User: I want to learn what makes a binder better against one protein, the translation elongation factor EFTu-like domain-containing protein from Cellulomonas. The sequence I have may be just one domain of it.
Target: MGLFSRRTVDLQPQQPFTFVVEDLFTITAVGHVLTGRVTSGVMTRGQSAELRLPGGARPVTIRRIESRRRKQEQVLAGAEAGVVLDGFGSDDVPTKPGGDHRVIDSAALRGVELIGH
The binder is a 67-residue minibinder, and it is the first parent sequence.
Starting binder: LEEAIEEVLEEVADEADAAGELTEDEQKSSLFYFVFKLRKKGIDVEIDMEMQNKFFKKFQKKLKEKQ

The predicted pose of the binder on its target:
Amino acid sequence: MGLFSRRTVDLQPQQPFTFVVEDLFTITAVGHVLTGRVTSGVMTRGQSAELRLPGGARPVTIRRIESRRRKQEQVLAGAEAGVVLDGFGSDDVPTKPGGDHRVIDSAALRGVELIGH
Amino acid sequence: LEEAIEEVLEEVADEADAAGELTEDEQKSSLFYFVFKLRKKGIDVEIDMEMQNKFFKKFQKKLKEKQ
Repeated sequence: MGLFSRRTVDLQPQQPFTFVVEDLFTITAVGHVLTGRVTSGVMTRGQSAELRLPGGARPVTIRRIESRRRKQEQVLAGAEAGVVLDGFGSDDVPTKPGGDHRVIDSAALRGVELIGH
Repeated sequence: LEEAIEEVLEEVADEADAAGELTEDEQKSSLFYFVFKLRKKGIDVEIDMEMQNKFFKKFQKKLKEKQ
């Protein structure tokens, strides 16, 4: 049992990664989705990471990865993906005026790095 | 604009149906893809509950057609 159960620690979750944010959208039933590209390493669902926002870096956990129309456990460098992060909430979403109300300013996050260790 | 959104919705629903990707979790992945395609086309709309319900209603229709 133990030898066969200990696969996840040594295979992929120890690989550092960089994910560069390109866009942000919100799906009410899901939350906030950051889209972009993995530029190095291996990004794994459940991995702890650091989101380097303009106002300061913060710890996050990768709740969900979507790539190529599917939920993924891992994506490699070069992959385009969308992520849902625990630790990124409504207070972190940049907004701008849009007529009579505020709208999401997704361009404000372009280039933000999500760094996994 | 609304015609373009409906066209993308139909395309995503047809792709998921053809692939047999109609479980709740797979429908959620298709919703992510739907919004992603809209944004790639420069369609910058917020996806509220009405749009989500419209998307999922299309999937339910496809499932009924398989019965």
Where does it sit?

Advisor: Mostly on the target's strands, with binder helix 2 doing much of the work. The target offers a greasy patch (Phe25, Ile27, Val30, Val33), a basic rim (Arg64, Arg69, Arg70, Lys71) and two acidic spots, Asp23 and Glu80. Nothing here is measured in a lab: the structures are computed, and each effect is called from a structure prediction model's own score for the interface.

User: First step, three swaps: asparagine in place of Phe32, asparagine in place of Ile47, arginine in place of Gln52. Phe32, on helix 2, lies against the target's Val30, Val33, Arg64, Glu66 and Val84. Loop residue Ile47 uses its backbone to hydrogen-bond Thr28, and the side chain of Gln52, on helix 3, hydrogen-bonds the backbone of Thr28 and Ala29. Imagine a binder differing from the parent sequence only by these. How would its affinity compare?

Advisor: Far lower, by prediction, so the parent sequence stays. The model can't place this variant reliably, so no new contacts can be read. One likely factor is polar asparagine replacing a large greasy ring beside two valines, but the three swaps come together and none can be singled out.

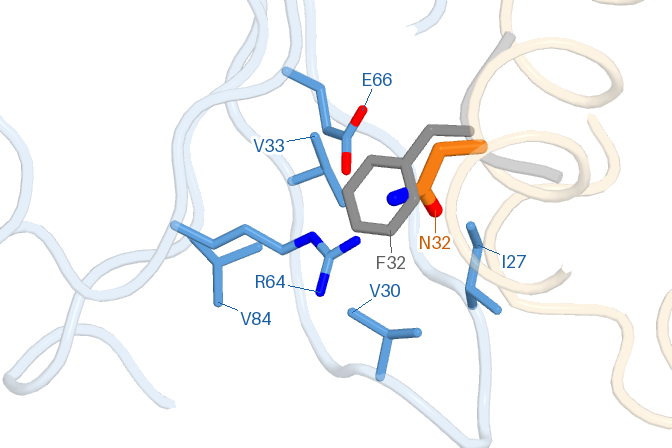
Asparagine in place of Phe32, with the variant laid onto the earlier design's pose; old side chain gray, new one orange, and target residues, including Val30, Val33 and Arg64, blue. Dashes in these pictures mark polar contacts in a single prediction; only those that persist from model to model count as bonds in the text.

User: Next, on helix 2: threonine in place of Asp25, isoleucine in place of Phe32, tryptophan in place of Arg39. Asp25 forms salt bridges with the target's Arg64 and Lys71. Phe32 is in the greasy patch, as before. Arg39 pairs with Asp23, lies against Phe25 and hydrogen-bonds Ser106. Claim: this variant is a better binder than the parent sequence. Agree or disagree?

Advisor: Disagree; it is predicted to bind far worse, and the parent sequence stays. Again the modelled position is too uncertain to read contacts from. Two charged residues facing opposite charges are gone, which probably hurts, though the step can't divide the blame.

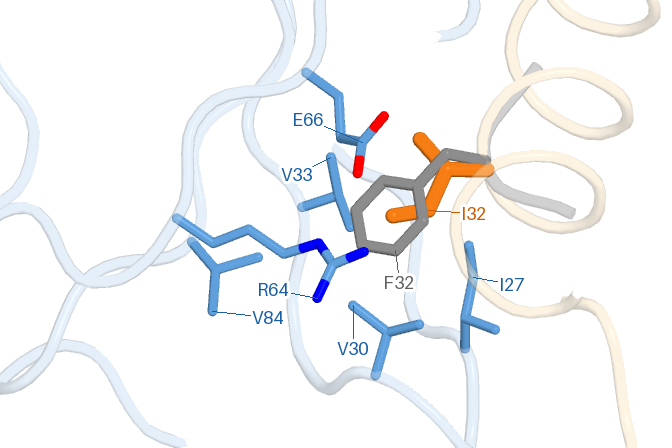
Isoleucine in place of Phe32, near the target's Ile27, Val30, Val33, Arg64, Glu66 and Val84.

User: Now glutamate in place of Asp17, isoleucine in place of Phe32 and tyrosine in place of Phe36. Asp17, in a loop, has no steady target contact. Phe32 still fills the greasy patch, and Phe36, on helix 2, touches Thr35 and Glu80. Good or bad for binding?

Advisor: Good, by prediction: a plain improvement. All three swaps carry forward into a new parent sequence. Glu17 now forms a salt bridge with the target's Arg70. Ile32 sits against Phe25, Val30, Val33 and Glu66, while Tyr36 touches Phe25 and hydrogen-bonds Glu80. The new charge pair and hydrogen bond may both help, but the credit is shared. Isoleucine at 32 is evidently tolerated here, which turns suspicion for the previous step towards its other two swaps.

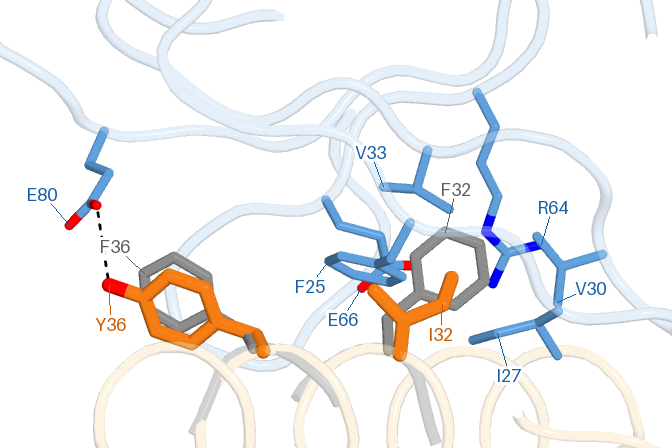
Isoleucine in place of Phe32 and tyrosine in place of Phe36, near the target's Phe25, Val30, Val33, Glu66 and Glu80.

User: A single swap: leucine in place of Val45, a loop residue with no steady target contact. Tell me whether it affects how the binder binds the target.

Advisor: It doesn't appear to; predicted binding is about the same, and the parent sequence is kept. Leu45 doesn't reach the target either. Nearby, the backbone of Ile47 gains hydrogen bonds to Thr26 and Thr28, yet that brings no predicted benefit. One greasy side chain has simply replaced another away from the interface.

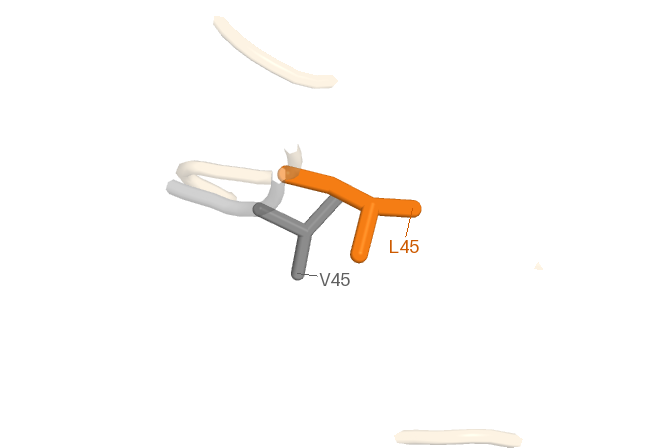
Leucine in place of Val45, with no target residue close enough to be drawn.

User: Tyrosine in place of Gln52, on helix 3. In the current parent sequence Gln52 only brushes the target's Ile27, Thr28 and Ala29. What's the likely effect?

Advisor: Likely a loss in binding, so the swap is dropped. Tyr52 makes no steady contact with the target. Elsewhere, Glu17 loses its salt bridge with Arg70 and Ile32 loses its contact with Val33, while Lys28 gains a hydrogen bond to the backbone of Ala29. The bulkier aromatic ring probably fits poorly here.

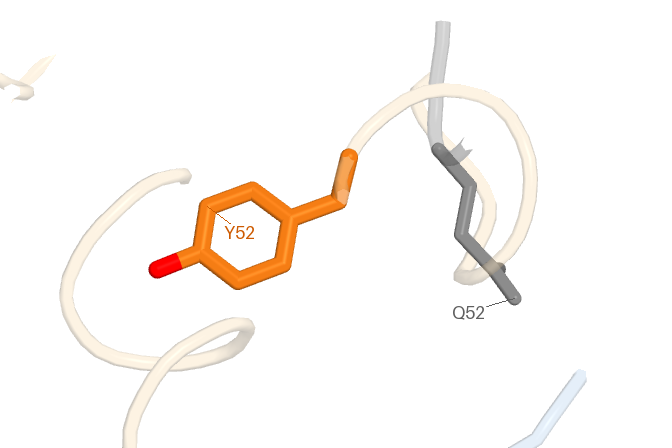
Tyrosine in place of Gln52, with the old binder laid onto the new pose and no target residue close enough to be drawn.

User: Isoleucine in place of Tyr36, the helix 2 residue that touches Phe25 and hydrogen-bonds Glu80. Imagine a version differing from the parent sequence only there. How would its affinity compare?

Advisor: Comparable, by prediction, so Tyr36 stays. Ile36 gives up the hydrogen bond to Glu80 but rests against Phe25 and Thr35. Greasy contact seems able to make up for the lost polar one, so the tyrosine's hydrogen bond doesn't look essential.

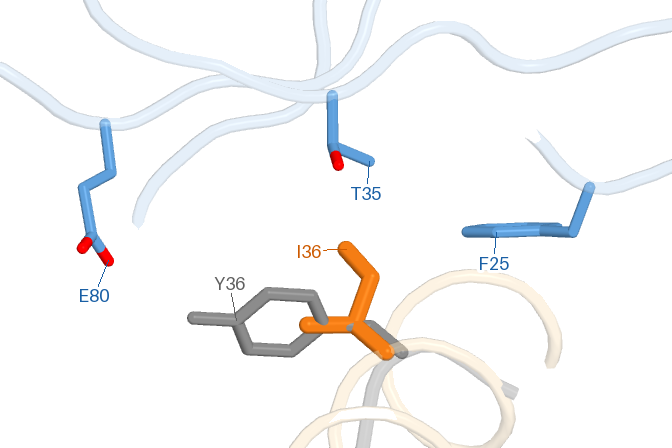
Isoleucine in place of Tyr36, near the target's Phe25, Thr35 and Glu80.

User: Claim: tryptophan in place of Leu31 gives a better binder than the parent sequence. Leu31 is on helix 2, against the target's Ile27. Agree or disagree?

Advisor: Disagree; the prediction is that it binds worse, and Leu31 stays. Trp31 still touches Ile27, so the contact itself survives. Ile32 gains Ile27 but loses Val33, and Glu17 loses its salt bridge with Arg70. The larger side chain may be crowding a spot that leucine already fills.

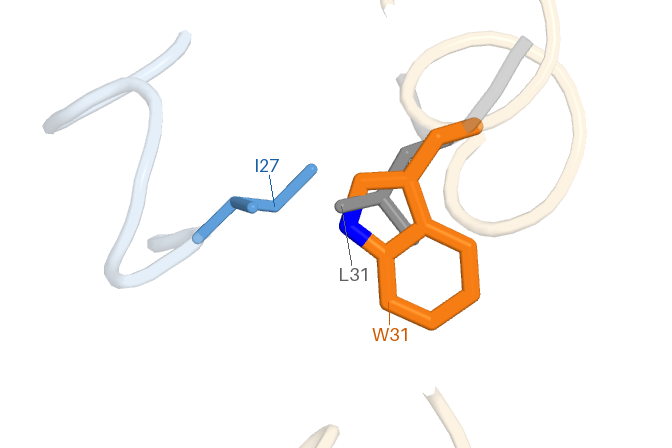
Tryptophan in place of Leu31, near the target's Ile27.

User: Alanine in place of Glu15, near the end of helix 1, where Glu15 lies against the target's Arg69. Good or bad for binding?

Advisor: Bad, by prediction, and the parent sequence is unchanged. Ala15 still touches Arg69, but the negative charge beside that arginine is gone, which is the likely reason.

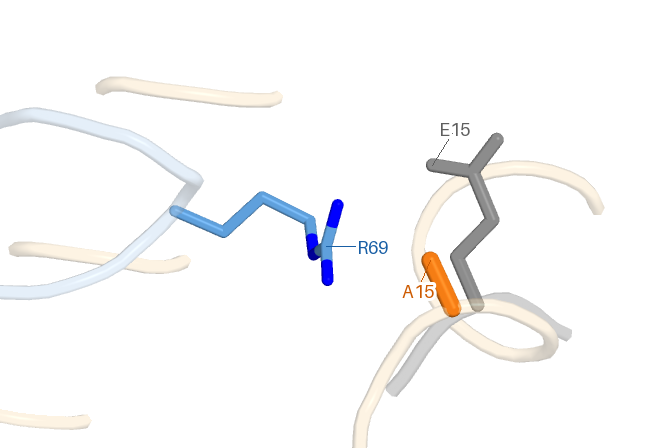
Alanine in place of Glu15, near the target's Arg69.

User: Three together: aspartate in place of Glu17, isoleucine in place of Met49 and phenylalanine in place of Gln52. Glu17 holds the salt bridge with Arg70, Met49 on helix 3 touches Thr28, and Gln52 brushes the neighbouring loop. Tell me whether this affects how the binder binds the target.

Advisor: It seems to: predicted binding weakens by a large margin, and none of the three is kept. Asp17 makes no steady contact, perhaps because its side chain is shorter than glutamate's. Ile49 moves to Ala29, and Phe52 finds no steady contact, much like the tyrosine tried there alone. Lys40 also loses a salt bridge with Glu80. How much each swap costs is unknown.

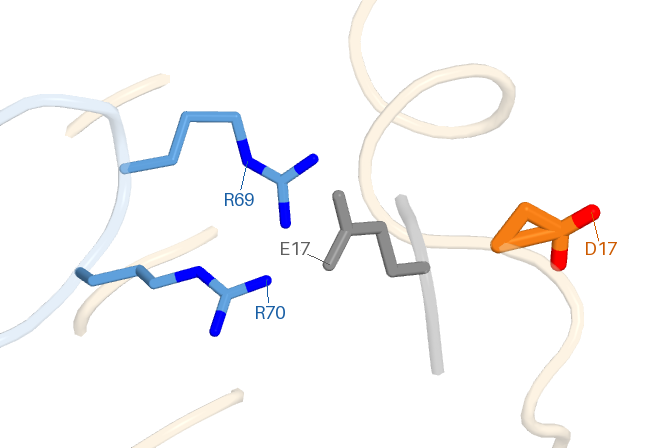
Aspartate in place of Glu17, near the target's Arg69 and Arg70.

User: Leucine in place of Phe56, a helix 3 residue with no steady target contact. What's the likely effect?

Advisor: Likely a gain in binding, a plain one, so Leu56 joins the parent sequence. It doesn't touch the target either. The backbone of Ile47 gains a hydrogen bond to Thr28, but the leucine at 45 brought that too without any predicted gain. The contacts therefore don't explain this result.

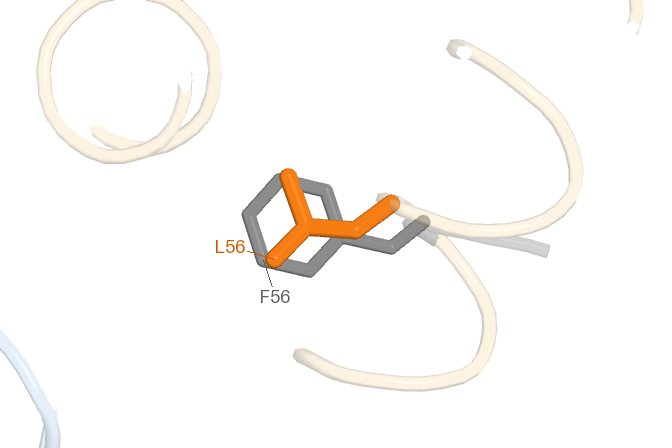
Leucine in place of Phe56, with no target residue close enough to be drawn.

User: Valine in place of Ala16, a loop residue with no steady target contact. Imagine a binder differing from the parent sequence only by that. How would its affinity compare?

Advisor: Lower, by prediction, so Ala16 stays. Val16 makes no contact itself, but Ile47 loses both its touch on Ile27 and its backbone hydrogen bond to Thr28. The extra bulk may disturb the binder's own packing, though the contacts can't confirm that.

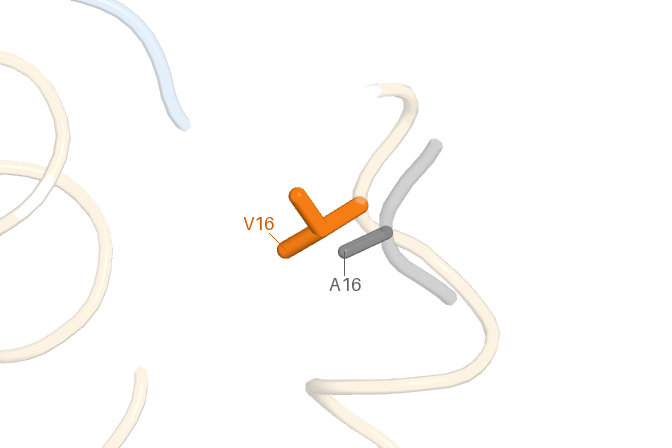
Valine in place of Ala16, with no target residue close enough to be drawn.

User: Claim: proline in place of Ala19 makes a better binder than the parent sequence. Ala19 is in the same loop and has no steady target contact. Agree or disagree?

Advisor: Disagree; it is predicted to bind worse, and the alanine remains. Pro19 doesn't touch the target. Glu17 gains a salt bridge with Arg69, while Ile47 loses Ile27. Proline is rigid and may force the loop into a less suitable shape.

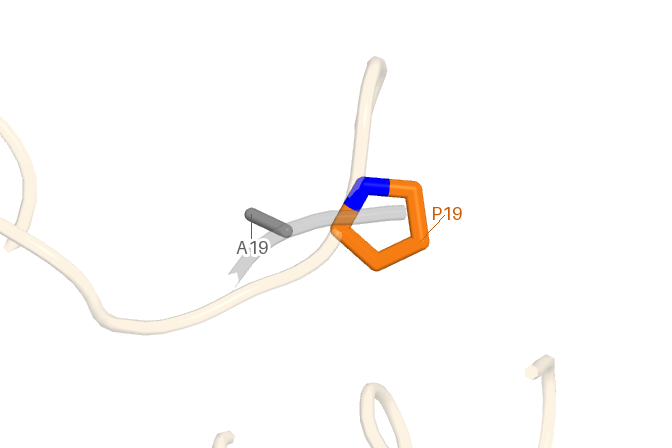
Proline in place of Ala19, with no target residue close enough to be drawn.

User: Valine in place of Ala16 again, now with asparagine in place of Glu46 and aspartate in place of Met49. Glu46, in a loop, only grazes the target's Thr26, and Met49 rests on Thr28. Good or bad for binding?

Advisor: Bad, by prediction, and the parent sequence holds. The side chain of Asn46 does hydrogen-bond the backbone of Thr26, and Asp49 still touches Thr28. That new bond isn't enough to rescue the set. Valine at 16 is predicted to hurt alone, so it probably contributes; the other two can't be judged separately.

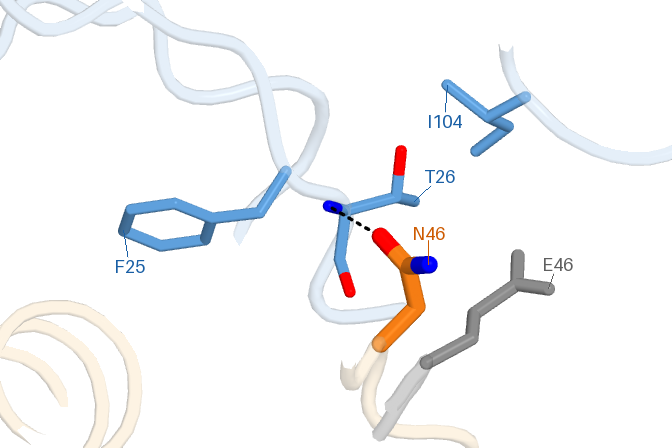
Asparagine in place of Glu46, near the target's Phe25, Thr26 and Ile104.

User: Glutamate in place of Asp25, alanine in place of Gln27 and asparagine in place of Glu46. Asp25 has salt bridges with Arg64 and Lys71 and a backbone hydrogen bond to Arg64. Gln27, also on helix 2, has no steady contact, and Glu46 grazes Thr26. Tell me whether this affects how the binder binds the target.

Advisor: It seems to: predicted binding weakens, so nothing is adopted. Glu25 keeps the salt bridges and the backbone bond but no longer lies against Lys71. Ala27 touches nothing, and Asn46 only skims Thr26 and Ile104. The longer acid may fit less snugly, but the step doesn't isolate it.

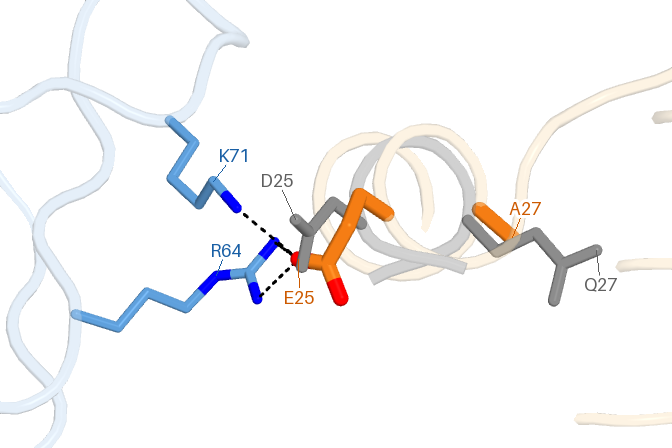
Glutamate in place of Asp25 and alanine in place of Gln27, near the target's Arg64 and Lys71.

User: Three on helix 2: glutamate in place of Tyr33, isoleucine in place of Val35 and leucine in place of Tyr36. Tyr33 lies on Arg69, Val35 on Phe25 and Ile27, and Tyr36 touches Phe25 and hydrogen-bonds Glu80. What's the likely effect?

Advisor: Likely a large loss in binding, and the parent sequence stays. Glu33 reaches Arg68 and Arg69, Ile35 keeps only Phe25, and Leu36 turns to Thr35 and Ala81. The whole binder shifts, and Asp25 and Lys28 lose contacts. An acid near arginines sounds favorable, but any gain there doesn't offset the rest. Which swap drives the shift is unclear.

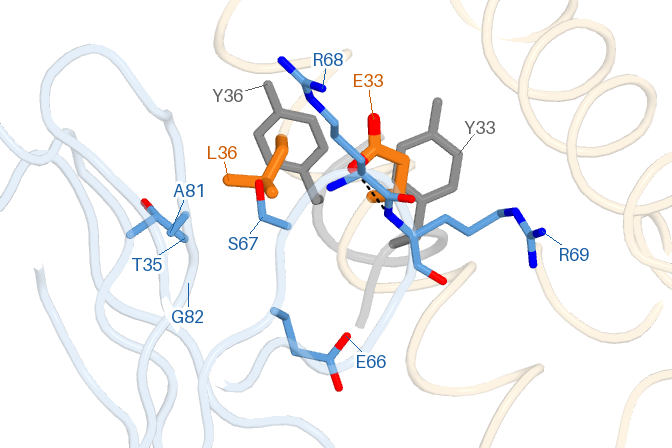
Glutamate in place of Tyr33 and leucine in place of Tyr36, near the target's Thr35, Arg68, Arg69 and Ala81.

User: Glutamate in place of Asp25 and asparagine in place of Glu46 once more, with glutamate in place of Lys61, a helix 3 residue that has no steady target contact. Asp25 and Glu46 touch what they did before. Imagine a binder differing from the parent sequence only by these. How would its affinity compare?

Advisor: Lower, by prediction, so the parent sequence stands. Glu25 again keeps its salt bridges but not its contact against Lys71. Asn46 hydrogen-bonds the backbone of Thr26, Glu61 touches nothing, and Tyr36 loses its contact against Glu80. The looser fit at 25 may matter, but the swaps aren't separated.

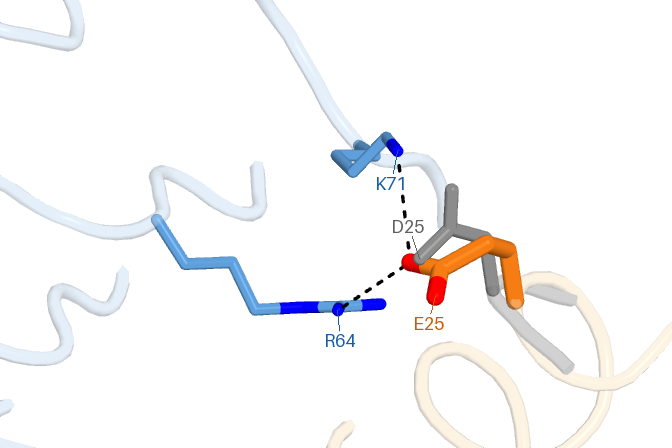
Glutamate in place of Asp25, near the target's Arg64 and Lys71.

User: So which design is the best overall?

Advisor: The parent sequence as it now stands, with Glu17, Ile32, Tyr36 and Leu56. It is predicted to bind far better than the starting binder, though whether it really binds is unknown.
Best design: LEEAIEEVLEEVADEAEAAGELTEDEQKSSLIYFVYKLRKKGIDVEIDMEMQNKFLKKFQKKLKEKQ

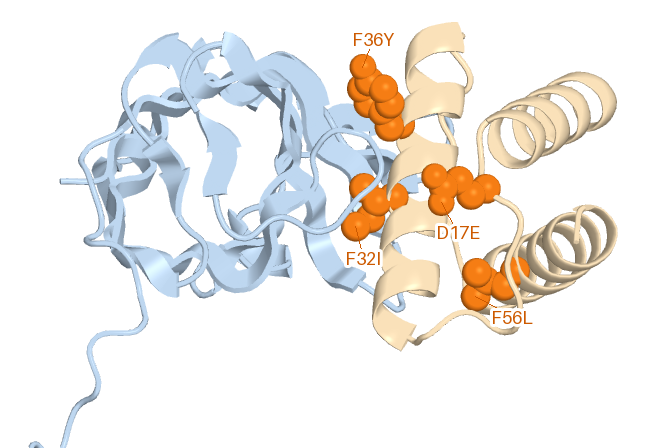
The whole final complex, target pale blue and binder pale orange, with the side chains that differ from the start as orange spheres.

User: What does this target want from a binder?

Advisor: The predictions favor a greasy center with charges matched around it. Leu31, Ile32 and Val35 cover Phe25, Ile27, Val30 and Val33. Medium-sized greasy side chains suit that patch, and tryptophan at 31 is predicted to hurt. Position 36 accepts tyrosine or isoleucine about equally.

Around that center, the basic rim favors acids. Glu15 matters by itself; Glu17 and Asp25 look valuable, though their swaps were only tried in groups. Arg39 suits Asp23 on the other side, with the same caution. At 52, keep glutamine: tyrosine alone is predicted to weaken binding.

Avoid assuming that residues off the interface are free to change. Valine at 16 and proline at 19 are both predicted to hurt, while leucine at 56 helps without touching the target. Nor does one added hydrogen bond guarantee a gain, as asparagine at 46 shows.